Fitting a nanobody to the PUA domain of Escherichia coli glutamate 5-kinase

The edge of a β-sheet poses two chemical problems for a binder: its backbone groups need hydrogen-bond partners, while the nonpolar side chains nearby need shelter from water. The PUA domain of Escherichia coli glutamate 5-kinase presented such a site, bordered by loops and helices. All structures and binding effects described here were computed rather than measured, and may be mistaken.

Target sequence: AGEITVDEGATAAILERGSSLLPKGIKSVTGNFSRGEVIRICNLEGRDIAHGVSRYNSDALRRIAGHHSQEIDAILGYE

Starting nanobody: EVQLVESGGGLVQPGGSLRLSCAASGRTSSIEVMAWYRQAPGKGRELVAGITRGGGTVYADSVKGRFTISRDNAKNTLYLQMNSLRPEDTAVYYCAAGIPHPGILILNVPSNWDYWGQGTLVTVSS

Modelled complex:
Amino acid sequence: AGEITVDEGATAAILERGSSLLPKGIKSVTGNFSRGEVIRICNLEGRDIAHGVSRYNSDALRRIAGHHSQEIDAILGYE
Amino acid sequence: EVQLVESGGGLVQPGGSLRLSCAASGRTSSIEVMAWYRQAPGKGRELVAGITRGGGTVYADSVKGRFTISRDNAKNTLYLQMNSLRPEDTAVYYCAAGIPHPGILILNVPSNWDYWGQGTLVTVSS
């Protein structure tokens, strides 16, 4: 199964503020998954904090992890 | 452009069962993931269960083994089978749907969902 690890800012945004997860907050992507699969979201200590559904497959997500939202189209192509 | 209508709520005794339905209409082909949420009096909305187009599911710990989420893609209908109901399950139950967006839909975060139904009340009481 696939999972992503998020930084402390993203962890707080999810758990405390109920905010969206931005690619900038992603530290790493583990496993292989297709768009639309359920993935686990973990903090830096490896604890599960949430579940998500990614519009991006695992390869694409690895390319955009850590980048600002404005950069996504350039990294993946325009769409 | 997507409308969600819940039904099936009602009054039931502890230990009983109910089946909730959520009929989706409009541009339903864009729906990537659906969920049931609930809101008890004085509390925030919480995720009960989610299901993806491909059939992957997630359940809140409090309902595992008692509730089953399912979806009939041909009928564009989401179901929640609720067994072994407890007073703590009393809440307004909401259907939610997510469409593709850049990024990740966090199933546990209410603001991440694109469409919501109006809710159906489930009361578990003697």

Residues are numbered sequentially along each chain, not by an antibody scheme. In the starting model, CDR3 ran along a target strand, with binder Gly103, Leu105 and Leu107 forming backbone hydrogen bonds to target Arg55, Val53 and His51, respectively. Between them, binder Ile104 and Ile106 met a nonpolar patch around target Leu21. Each variant was built from and compared with the reference, meaning the best design up to that point.

1. V58S in CDR2 and N112Y in CDR3 were together predicted to destabilize the complex and were discarded. Binder Val58 had rested against target Val38 and His51, whereas serine offered only a hydrogen bond to His51. Binder Tyr112 lay across the target loop from Gly18 to Ser20, which asparagine had only grazed, and hydrogen-bonded to the backbone from Ser19 to Leu21. These gains may not have repaid the lost nonpolar packing, which included contacts with target Ile41 and Leu61.

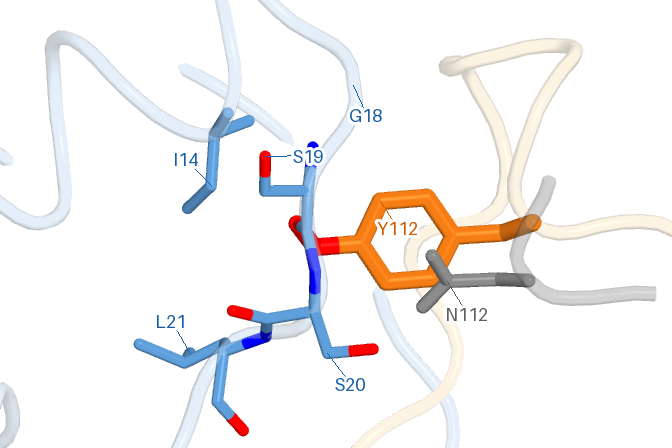
N112Y is shown with the old side chain in gray, the new one in orange, and target Ile14 and Gly18 to Leu21 in blue. Throughout, dashed lines are the polar contacts of just the one model drawn; only those that persist from model to model count as bonds in the text.

2. G56A with I104S had a strongly negative predicted effect, leaving the reference unchanged. Binder Ile104 had nestled among target Leu21, Gly52, Ser54 and Leu61, while Gly56 in CDR2 scarcely reached target Val38. The variant could not be placed reliably on the target. Putting a small polar side chain in a hydrophobic pocket was the likelier cause, although the substitutions were not separated.

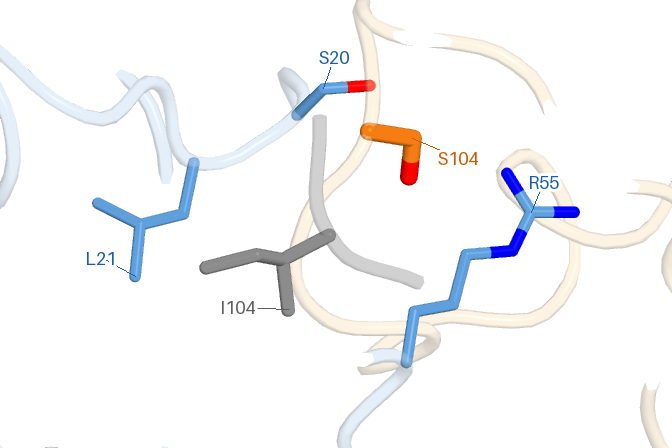
I104S is shown near target Ser20, Leu21 and Arg55, with the old binder superimposed on the new pose.

3. H101K with N112L left the modelled interface about as good as before and was not adopted. Either side chain at binder position 101 only brushed target Arg55. Binder Leu112 covered target Gly18, Ser19 and Ser20, but binder Gly103 lost its backbone bond and both nearby isoleucines lost some packing. The gains and losses may have cancelled.

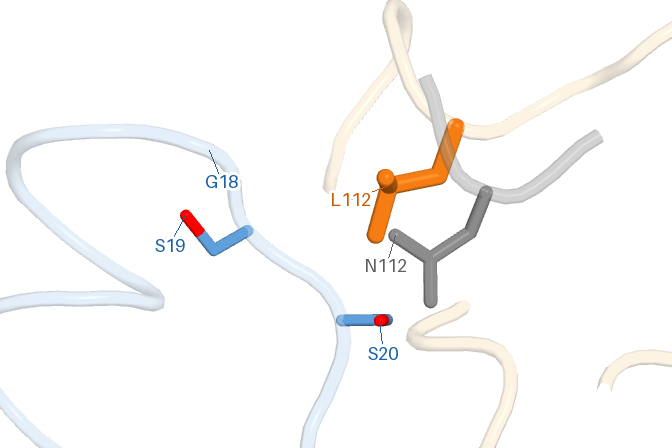
N112L is shown beside target Gly18, Ser19 and Ser20.

4. L105F and V109N were predicted to stabilize the complex, and this variant became the reference. Binder Phe105 kept the backbone bond to target Val53 and added packing against that residue. Binder Asn109 still touched target Gly18, as valine had, but also hydrogen-bonded to the backbone of target Ile14 and Ser19. A broad ring plausibly suited the nonpolar strand surface, and an amide the exposed backbone, but neither could be credited alone.

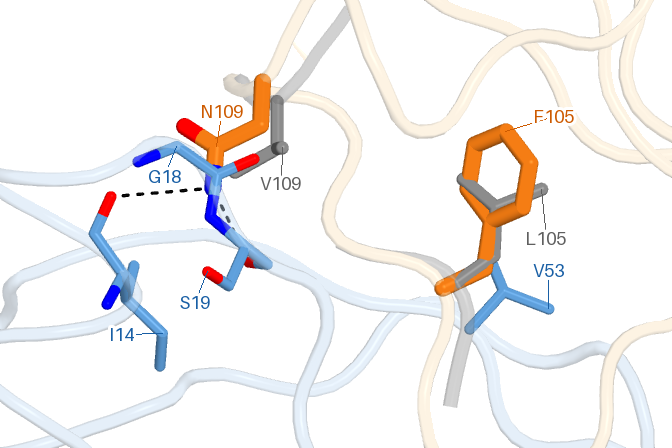
V109N and L105F are shown with target Ile14, Gly18, Ser19 and Val53.

5. G103L, I104L and S111R had a neutral predicted effect overall and were not retained. Unlike the reference glycine, binder Leu103 packed against target Leu21, Leu22, Pro23 and Tyr56 and bonded to the Arg55 backbone. Binder Leu104 stayed in the pocket but lost contact with target Leu61 and a backbone bond to Leu21. At binder position 111, the hydrogen bond shifted from the backbone of target Gly18 to that of Arg17. Losses in and around the pocket may have offset the new packing.

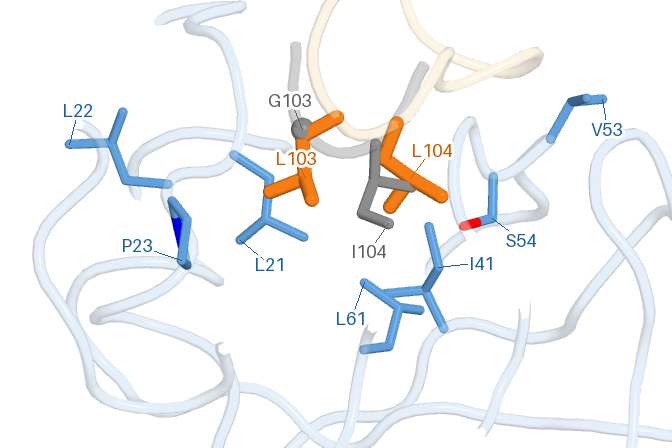
I104L and G103L are shown among target residues including Leu21, Pro23, Ile41 and Leu61.

6. With I104M alone, the modelled interface deteriorated, so isoleucine stayed. Methionine reached target Ile4, Ile41 and Val53 and kept the backbone bond to Leu21, but no longer met Leu61. Wider contact was therefore not enough. Immobilizing a flexible side chain may have cost more than it returned, or the unbranched shape may have fitted less well.

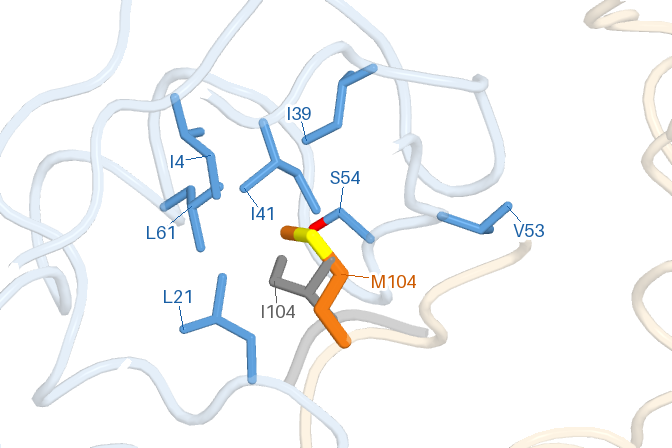
I104M is shown among target residues including Ile4, Leu21, Ile41 and Leu61.

7. I104F was predicted to destabilize the complex and was set aside. The ring retained target Leu61 and reached Ile4 and Ile26, but the Gly52 contact and the backbone bond to Leu21 disappeared. Binder Ile106 and Leu107 also lost packing, and a new salt bridge from binder Glu32 to target Arg55 did not compensate. The bulky ring probably displaced the neighbouring stretch of CDR3.

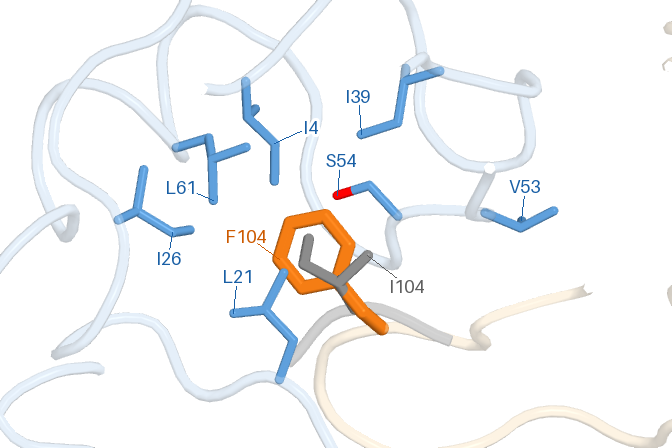
I104F is shown among target residues including Ile4, Leu21, Ile26 and Leu61.

8. G103P had a slightly positive predicted effect and was carried forward. Where glycine had made only glancing contact, proline sat against target Pro23 and Tyr56 and restored the backbone bond to Arg55 lost in variant 4. Proline has no amide hydrogen, but its carbonyl can accept a hydrogen bond, and its ring may have steadied the loop. Binder Ile104 meanwhile lost its backbone bond to target Leu21, perhaps limiting the gain.

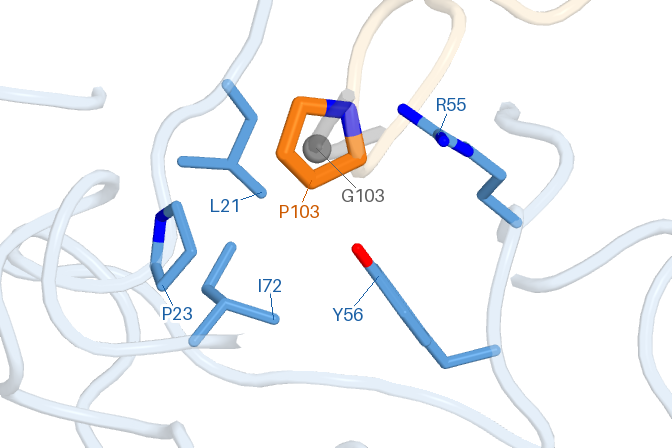
G103P is shown with target Leu21, Pro23, Arg55, Tyr56 and Ile72.

9. I106T with N108V was predicted to destabilize the complex greatly, and the reference stood. Binder Ile106 had contacted target Ile14, Ser20 and Leu21, while binder Asn108 had touched target Ala50 and bonded to the His51 backbone. No dependable binding arrangement emerged for the variant. A hydroxyl group in the largely nonpolar surroundings of position 106 was a plausible cause, though it was not tested alone.

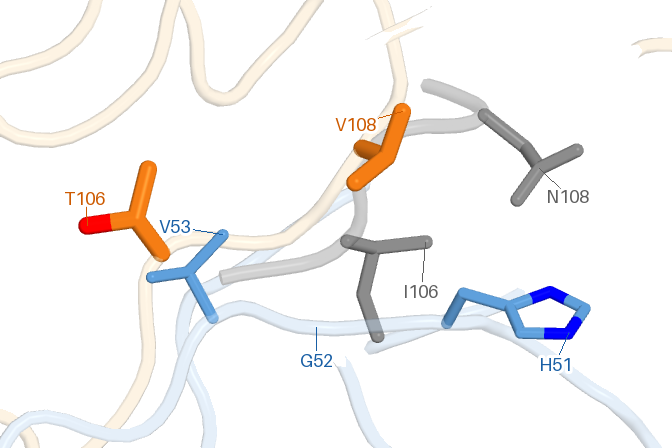
I106T and N108V are shown near target His51, Gly52 and Val53, with the old binder superimposed on the new pose.

10. With V58A and P100L, the modelled interface improved, giving a new reference. Binder Pro100 had hardly reached target Arg55, whereas leucine packed against both Arg55 and Val53. Binder Val33 in CDR1 also regained contact with target Val53, and the smaller binder Ala58 still met target His51. Better coverage of the strand's nonpolar surface was the likely explanation, although a contribution from alanine could not be excluded.

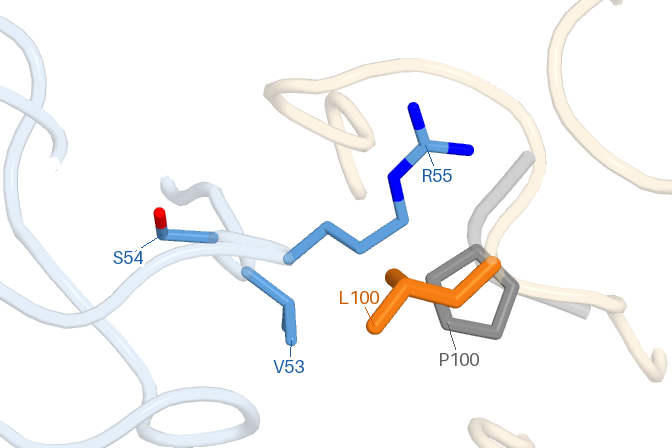
P100L is shown beside target Val53, Ser54 and Arg55.

11. The predicted effect of L100G was negative, so leucine was kept. Glycine made no lasting contact with the target: the packing against target Val53 and Arg55 vanished, as did the contact between binder Val33 and target Val53. This single substitution supported a role for the leucine side chain, though glycine may also have loosened the loop.

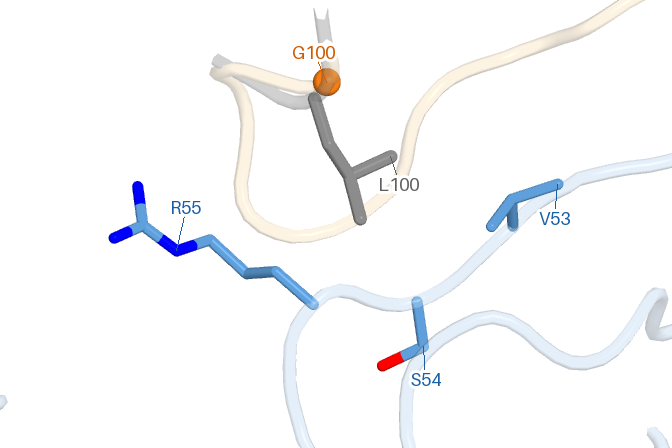
L100G is shown beside target Val53, Ser54 and Arg55.

12. H101K, I106V and W113Y were predicted to stabilize the complex slightly, and all three entered the reference. Binder Lys101 hydrogen-bonded through its backbone to target Arg55, just as histidine had. Binder Val106 kept target Ile41 but gave up Ile14 and Leu21, and neither aromatic residue at binder position 113 engaged the target consistently. The contacts did not explain the small gain.

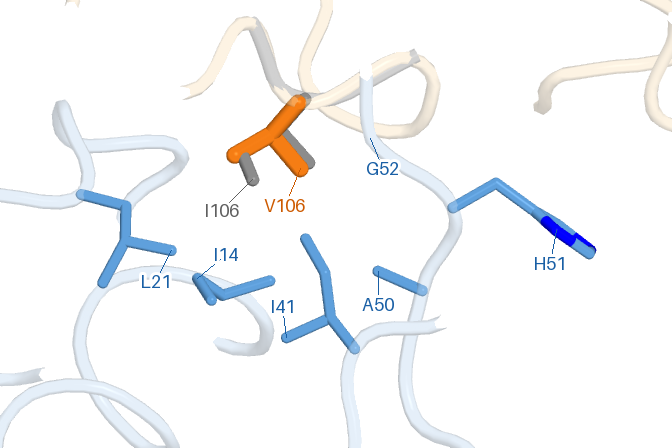
I106V is shown with target Ile14, Leu21, Ile41 and Ala50 to Gly52.

13. T57V with N108L made no appreciable predicted difference and was not adopted. Binder position 57 in CDR2 remained at the fringe, just within reach of target Val38. Binder Leu108 kept the contact with target Ala50 but lacked asparagine's hydrogen bond to the His51 backbone. That bond was either of little value or offset by new contacts from binder Val106 to target Ile14 and from binder Asn109 to target Gly18.

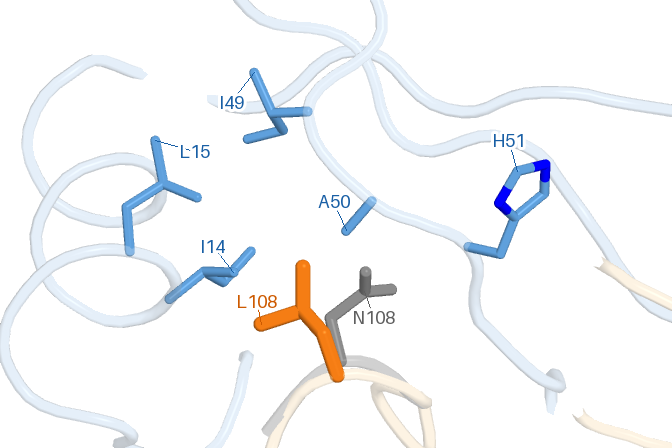
N108L is shown with target Ile14, Leu15, Ile49, Ala50 and His51.

14. N108P was predicted to be roughly neutral, and asparagine remained. Like leucine, proline touched target Ala50 without bonding to His51, and the same neighbouring contacts appeared. Tolerance of both residues suggested that I106T was the more damaging substitution in variant 9, although that variant had valine at position 108 and a different reference.

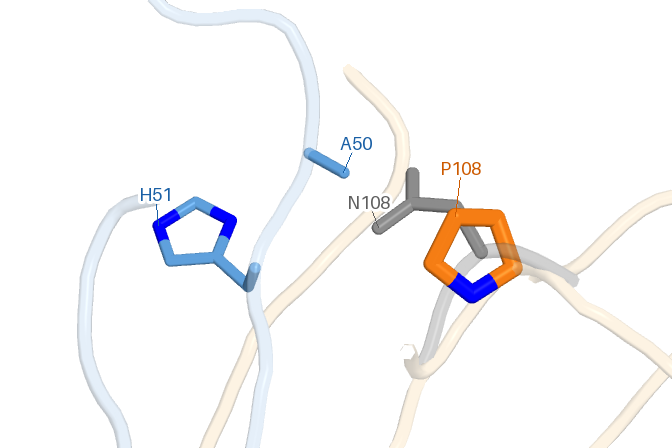
N108P is shown beside target Ala50 and His51.

The best design overall was variant 12, which carried V58A, P100L, H101K, G103P, L105F, I106V, V109N and W113Y. It was predicted to form a far better complex than the starting nanobody, and its interface was modelled with confidence.

Final nanobody: EVQLVESGGGLVQPGGSLRLSCAASGRTSSIEVMAWYRQAPGKGRELVAGITRGGGTAYADSVKGRFTISRDNAKNTLYLQMNSLRPEDTAVYYCAAGILKPPIFVLNNPSNYDYWGQGTLVTVSS

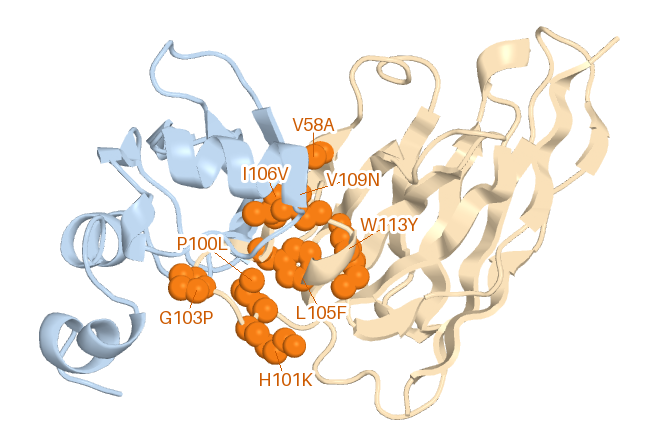
The whole final complex is shown with the target in pale blue, the binder in pale orange, and side chains that differ from the start as orange spheres.

For this target, the predictions favored a CDR3 that paired with the strand from target His51 to Arg55 through the backbone of binder positions 103, 105 and 107. They favored a branched aliphatic residue at binder position 104, with isoleucine retained in the pocket by target Leu21 and Leu61, and valine or isoleucine at binder position 106. Binder Leu100 usefully covered target Val53 and Arg55, and binder Pro103 added a little beside target Pro23 and Tyr56. An aromatic ring at binder position 105 and a hydrogen-bonding amide at 109 were favored as a pair, while positions 101 and 108 tolerated change, and extra contact at 112 brought no evident benefit. The predictions argued against methionine or phenylalanine at 104 and glycine at 100. They also argued against small polar residues at 104 and 106, where the losses were largest but the evidence came only from paired substitutions.